# Side-chain edits in a minibinder against bee phospholipase A2

The surface this binder covers on bee phospholipase A2 is a helical face of aliphatic and aromatic side chains, bordered by loops and charged residues. The binder, 72 residues long, lays two helices across it.

Target sequence: MQVVLGSLFLLLLSTSHGWQIRDRIGDNELEERIIYPGTLWCGHGNKSSGPNELGRFKHTDACCRTHDMCPDVMSAGESKHGLTNTASHTRLSCDCDDKFYDCLKNSADTISSYFVGKMYFNLIDTKCYKLEHPVTGCGERTEGRCLHYTVDKSKPKVYQWFDLRKY

Starting binder: GESPEQAEQKRKLRKLIREVSEFMARELAKAQAKVAAAGGRDPALRAELQEAKDQIVEFERRMARMRRLYLQ

Co-folded model of the target and the binder:
Amino acid sequence: MQVVLGSLFLLLLSTSHGWQIRDRIGDNELEERIIYPGTLWCGHGNKSSGPNELGRFKHTDACCRTHDMCPDVMSAGESKHGLTNTASHTRLSCDCDDKFYDCLKNSADTISSYFVGKMYFNLIDTKCYKLEHPVTGCGERTEGRCLHYTVDKSKPKVYQWFDLRKY
Amino acid sequence: GESPEQAEQKRKLRKLIREVSEFMARELAKAQAKVAAAGGRDPALRAELQEAKDQIVEFERRMARMRRLYLQ
Repeated sequence: MQVVLGSLFLLLLSTSHGWQIRDRIGDNELEERIIYPGTLWCGHGNKSSGPNELGRFKHTDACCRTHDMCPDVMSAGESKHGLTNTASHTRLSCDCDDKFYDCLKNSADTISSYFVGKMYFNLIDTKCYKLEHPVTGCGERTEGRCLHYTVDKSKPKVYQWFDLRKY
Repeated sequence: GESPEQAEQKRKLRKLIREVSEFMARELAKAQAKVAAAGGRDPALRAELQEAKDQIVEFERRMARMRRLYLQ
């Protein structure tokens, strides 16, 4: 058993970036892969020199910046509010994801916002968390997602995971 | 070769590309129609049309790269 194999395992265990595409080409290519071109804030990480800088598609990028600054998040593997994020990526409160959805739908950069919305809400297919009465089932489902949850209003609200709206 | 997870990711990515391409075609057609309806010379409408074209070029550049990397 060589030192090389041991080093590879330690590298994999120490990374917190999850599904990041490894850079075999160069730094500029890596940045283009993880951030939507023409924006600084859309994608994994950001390219901005400060919180006020926006890319060319400024309306889409502003939506992404606000979403990136969500105050209530769970990193991969983190436990919070009595929940554990078992995904390999950060998950956010439903308030942040709902605002992101509406921001993109109202964006003047209609094409780039449509693409970013399809990527986040439909392709990545993550969940959000919020306080709600205990979920008892799903009254309406489409494409593997619950659109209308049934709840037990006789019990206090607790943090739970919820599907995102399809974009 | 390809795992079930990889095949599903490719299917989702192809669906996304198709949906965005169809949306871009509709948005371009709408911008073109607005310019024509105003007689072809309205500078604000022509700027809107050019902005739609610029976004489409950037999307197509990104899609060509994603196809090469993930859809081969």

All structures and binding effects described here are computed predictions, not measurements. Each variant is compared with the parent, the best design up to that point, and edits are always in the binder.

## L16I and E19Y

On the first helix, Leu16 lies against target Phe115, Lys118, Met119 and Leu123, while Glu19 forms a salt bridge with that lysine. From what the model says, the pair likely diminishes binding greatly. Ile16 loses target Phe115 and Met119, and Tyr19 gives up the salt bridge for a glancing contact. Either loss could be responsible.

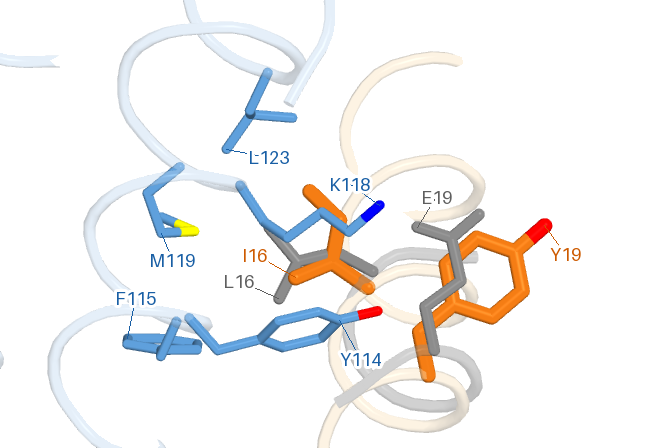
L16I and E19Y beside target Phe115, Lys118 and Leu123, with old side chains gray, new ones orange and target residues blue. Here and below, any dashes link polar atoms that lie close in one sampled model; some don't hold up in repeat predictions, and the text doesn't count them.

## E19D and R65W

Glu19 pairs with target Lys118, and Arg65, on the second helix, sits near the similarly charged target Arg33. If these edits were made, binding would probably be about unchanged. Trp65 rests on Arg33, but Asp19 hardly reaches the lysine, so a gain and a loss may cancel.

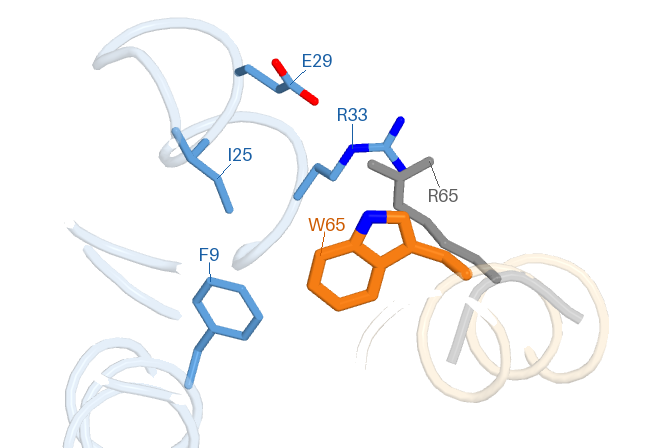
R65W with target Phe9, Ile25, Glu29 and Arg33.

## E27Q, A52V and D54E

Glu27 hydrogen-bonds to target Thr110, Ala52 grazes target Ile111, and Asp54 pairs with target Arg56. Here the edits are predicted to keep binding steady. Gln27 lets go of the target, Val52 stays marginal and Glu54 retains the salt bridge. New contacts with target Trp41 may compensate.

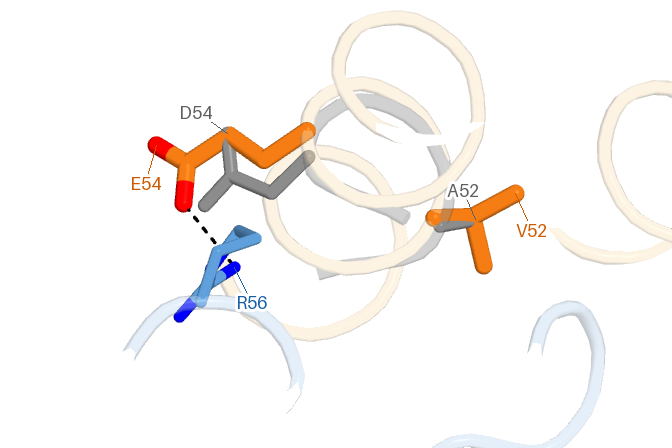
D54E and A52V with target Arg56, the old binder laid onto the new pose.

## Q55Y

Gln55, on the second helix, touches target Phe57, Asp109 and Ile111 and hydrogen-bonds to the backbone of Ile111 and Ser112. If Q55Y is made, binding is likely to be poorer. The tyrosine bonds to target Tyr36 instead, apparently a poor exchange for an amide that satisfies the target's main chain.

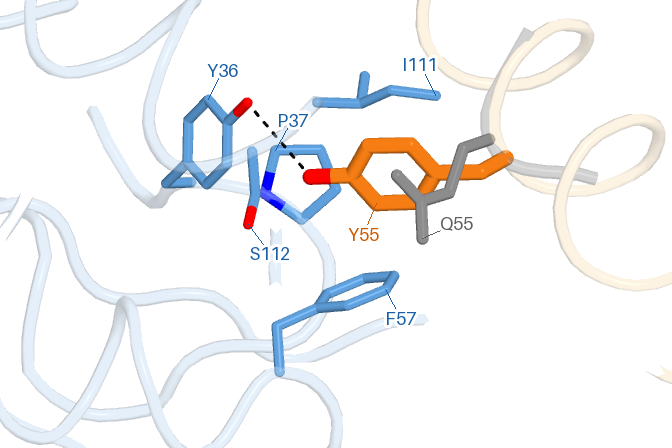
Q55Y among target Tyr36, Phe57, Ile111 and Ser112, the old binder laid onto the new pose.

## D54E

The salt bridge from Asp54 to target Arg56 is now edited alone. D54E probably makes no real difference to binding. Glu54 only brushes the arginine, and binder Glu51 loses its own bridge to it, which suggests these ion pairs contribute little.

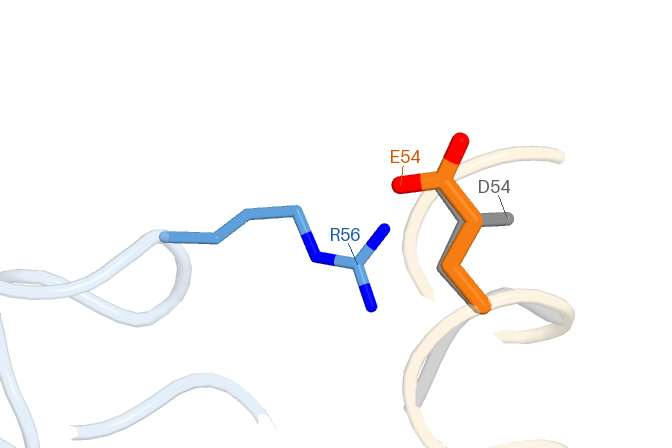
D54E near target Arg56, the old binder superposed on the new pose.

## E19D, V20L and Q55H

Glu19 pairs with target Lys118, Val20 sits against target Tyr114 and Phe115, and Gln55 holds the target backbone. Under these edits, predicted affinity goes down sharply. Asp19 keeps its bridge, but His55, like tyrosine, trades the backbone bonds for target Tyr36. The larger Leu20 may also displace binder Leu16, which leaves target Phe115.

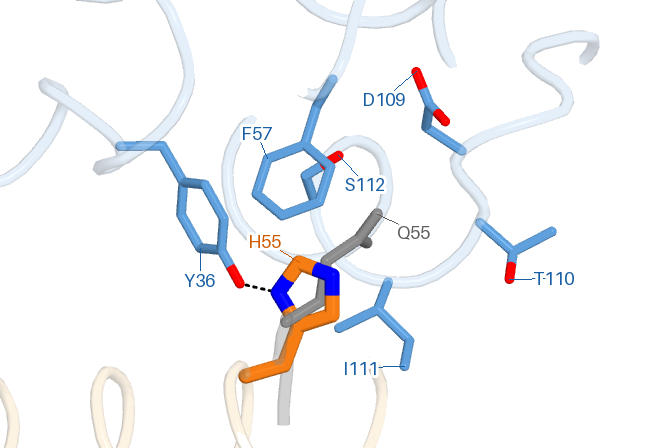
Q55H with target Tyr36, Phe57, Ile111 and Ser112.

## L16F, M24V and R65M

Leu16 covers target Phe115, Lys118, Met119 and Leu123, Met24 touches target Ile111, and Arg65 faces target Arg33. According to the model, this combination likely enhances binding, and it becomes the parent.

Phe16 meets the same residues with a broader surface, plausibly filling the patch better. Val24 still reaches Ile111, and Met65 contacts target Phe9 and Arg33 without a repelling charge, although binder Arg68 now approaches that arginine. No single edit can take the credit.

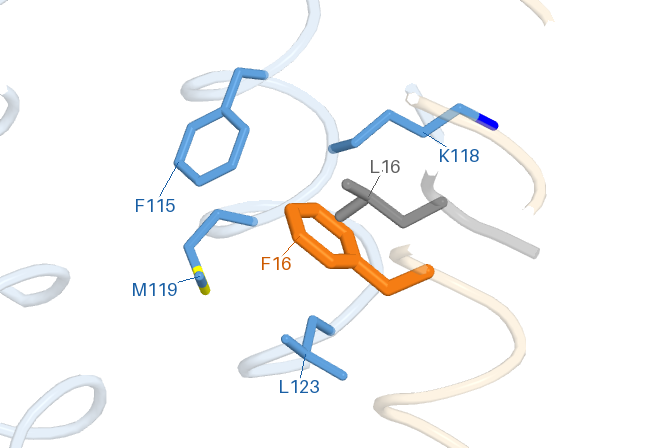
L16F against target Phe115, Lys118, Met119 and Leu123.

## E2D and E51S

Glu2, in a loop, has no lasting target contact, while Glu51 bridges to target Arg56 but lies near target Asp109. If both edits were made, binding would probably be improved, and they are carried forward.

Asp2 remains free and Ser51 just grazes Asp109, so relief of acid-to-acid repulsion is a reasonable inference. Binder Glu58 also takes over target Arg56 from binder Asp54, and Gln55 gains a hydrogen bond to target Ser112.

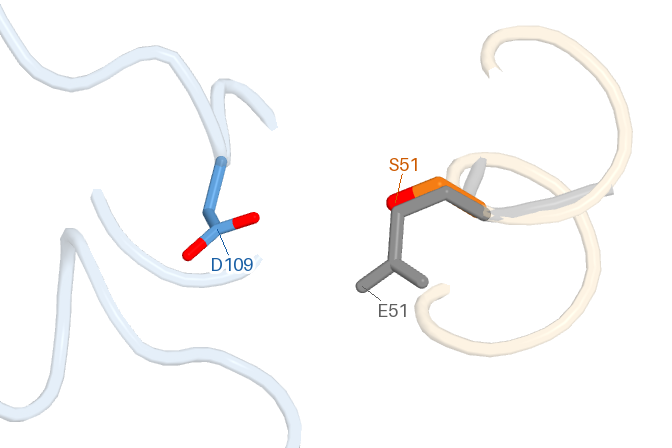
E51S beside target Asp109, the old binder laid onto the new pose.

## F23L

Phe23, on the first helix, leans on target Tyr114. Here F23L lowers predicted binding substantially. Leucine still touches the tyrosine but presumably cannot match ring-against-ring packing, and binder Glu27 loses its hydrogen bond to target Thr110.

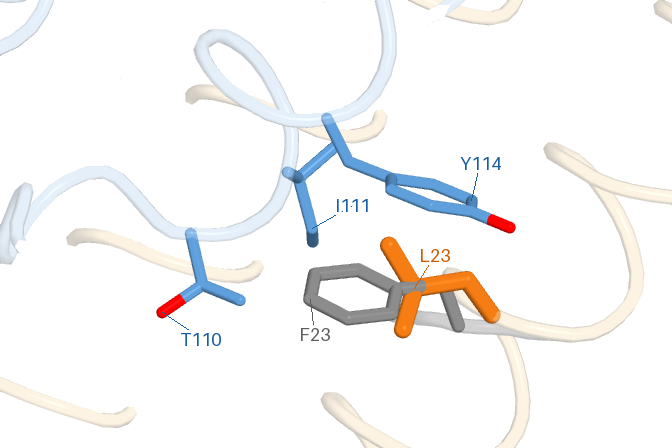
F23L with target Thr110, Ile111 and Tyr114.

## E19D and L69M

Glu19 bridges to target Lys118, and Leu69, near the binder's end, skims target Arg33. If these edits are made, binding is likely to be comparable. Asp19 preserves the bridge, and Met69 reaches target Ile21 and Ile25 with no evident benefit.

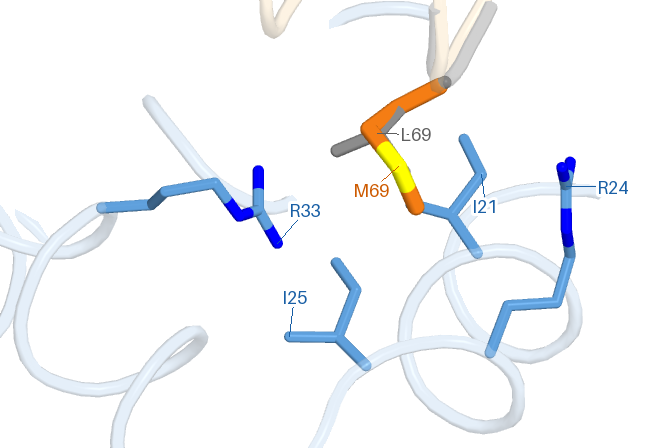
L69M near target Ile21, Ile25 and Arg33, the old binder superposed on the new pose.

## F23M

This variant replaces the Phe23 ring beside target Tyr114 with a flexible chain. F23M probably impairs binding. Like leucine, methionine keeps the contact while binder Glu27 loses its bond to target Thr110, so the ring may both pack and help position its neighbour.

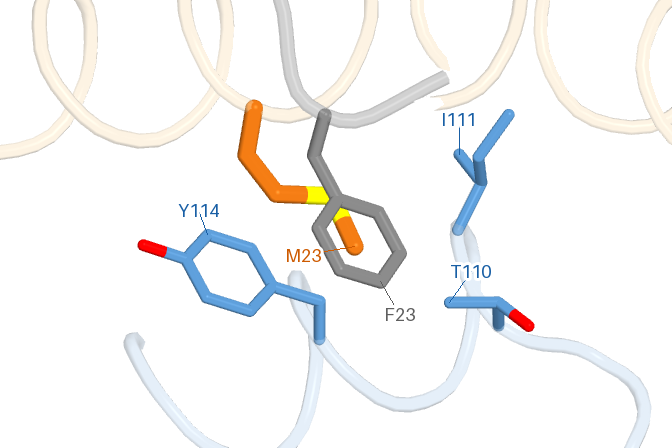
F23M with target Thr110, Ile111 and Tyr114.

## V24M

Val24 touches target Ile111, and the edit returns it to the starting residue. Under V24M, computed affinity goes up, making this the parent. Met24 contacts the same isoleucine, but the binder resettles so that its Phe59 reaches target Pro37 and Phe57. The longer side chain may seat the helices better.

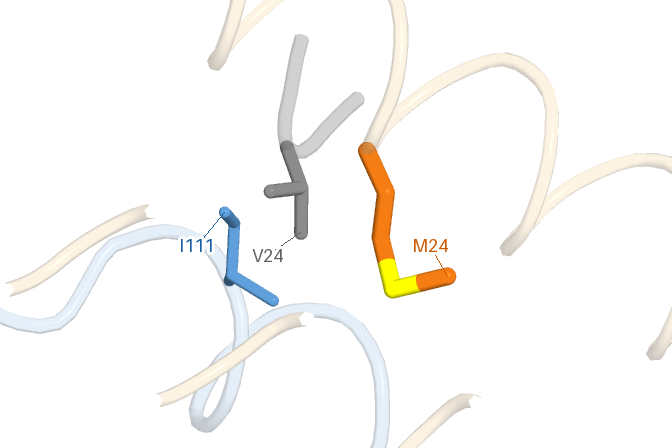
V24M against target Ile111.

## Q9L, V20H and F59M

Gln9 has no stable partner, Val20 meets target Tyr114, Phe115 and Lys118, and Phe59 spans target Pro37, Phe57, Ser112 and Phe115. From what the model says, these edits likely diminish binding. Leu9 stays unengaged, His20 loses Lys118, and Met59 loses Pro37 and Phe57. Both a polar ring on a greasy patch and the reduced loop contact could contribute.

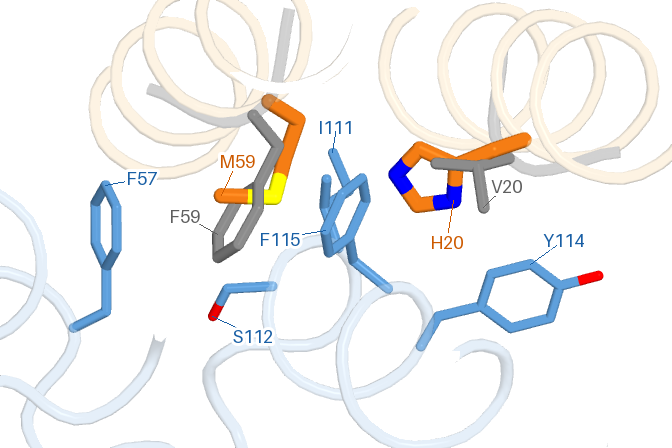
F59M and V20H with target Phe57, Tyr114 and Phe115, the old binder laid onto the new pose.

## E58M and M65L

Glu58 lies along target Pro37 and Phe57 and pairs with target Arg56, while Met65 has no persistent contact in this parent. With these edits, binding would probably be much the same. Leu65 is also free, and Met58 keeps Pro37 and Phe57, again suggesting that the Arg56 salt bridge is dispensable.

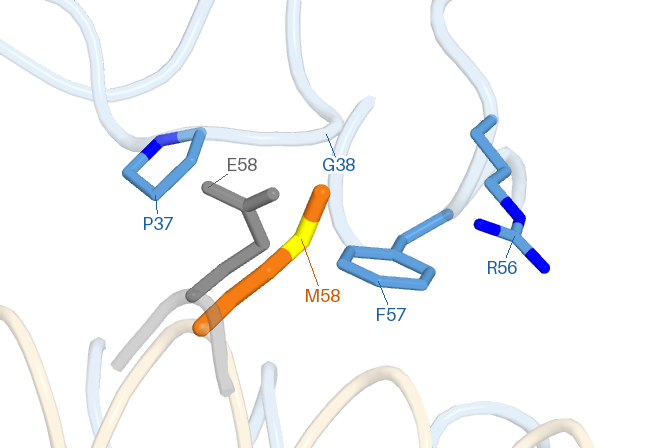
E58M beside target Pro37, Arg56 and Phe57.

## I56W

Ile56, on the second helix, rests against target Ile111. Here I56W is expected to lower binding severely. Trp56 finds no stable contact, and binder Gln55 loses its bond to the backbone of target Ile111. The indole is probably too bulky for this spot and pushes the binder out of register.

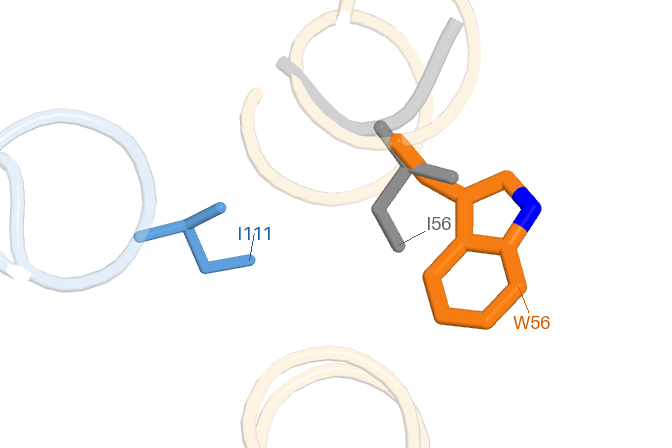
I56W beside target Ile111.

## Q55M and F59E

Gln55 hydrogen-bonds to target Ile111 and Ser112, and Phe59 reaches from target Phe115 to Pro37 and Phe57. If both edits are made, binding is likely to be poorer. Met55 keeps some packing but none of the hydrogen bonds, while Glu59 retains only Phe115, putting a charge on a surface that presumably prefers hydrocarbon.

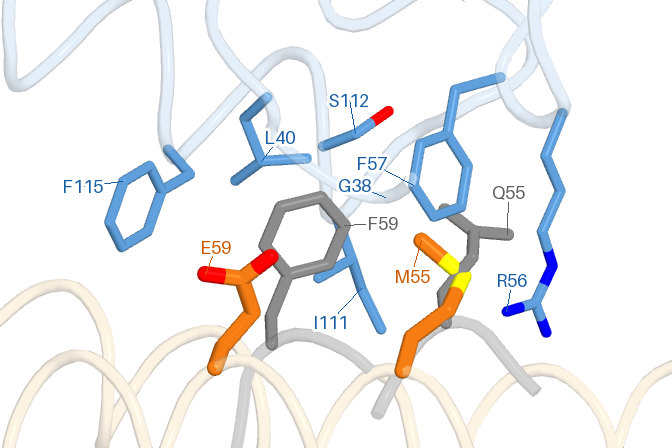
Q55M and F59E with target Phe57, Ile111, Ser112 and Phe115.

## Q9V and L69Y

Neither Gln9 nor Leu69 touches the target consistently in this parent. The pair probably makes no appreciable difference to binding. Val9 picks up target Leu12 and Tyr69 meets target Arg33, but these peripheral contacts seem to add little.

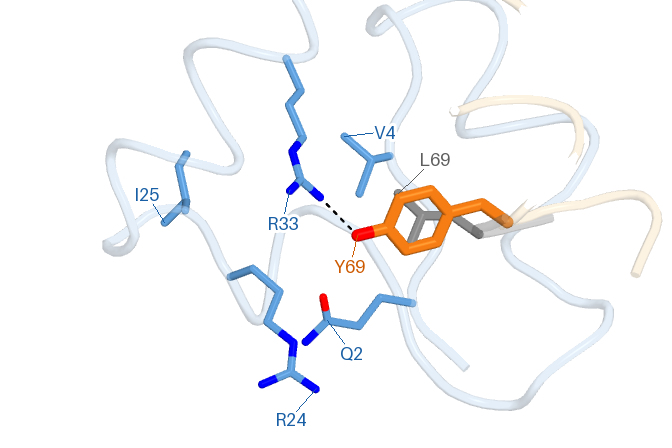
L69Y near target Arg24, Ile25 and Arg33.

## The resulting design and what the target wants

The best design is the parent established by V24M. It differs from the start by E2D, L16F, E51S and R65M, and it is predicted to bind far better, with a confidently modelled interface.

Final binder: GDSPEQAEQKRKLRKFIREVSEFMARELAKAQAKVAAAGGRDPALRAELQSAKDQIVEFERRMAMMRRLYLQ

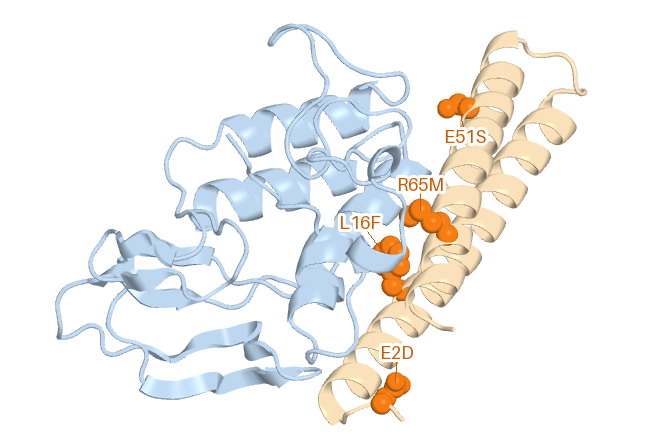
The final complex, with the target pale blue, the binder pale orange and side chains that differ from the start as orange spheres.

The predictions favor a close hydrophobic fit over the target helix running from Thr110 to Leu123. On the binder's first helix, that means phenylalanine at 23 against target Tyr114 and methionine rather than valine at 24 against target Ile111, both supported by single edits. Phenylalanine at 16, a compact valine at 20 and an acid of either length at 19, facing target Lys118, are favored too, though only on evidence from combined edits.

On the second helix, they favor glutamine at 55 to bond with the target backbone, a modestly sized isoleucine at 56 and, less certainly, phenylalanine at 59 to link the target's helix and loops. A small neutral residue at 51 appears to suit the neighbourhood of target Asp109.

The changes to avoid are great bulk at binder position 56, loss of the ring at 23 or 59, and replacements at 55 that abandon the backbone hydrogen bonds. Salt bridges to target Arg56 and extra contacts from binder positions 9 and 69 offer little predicted return.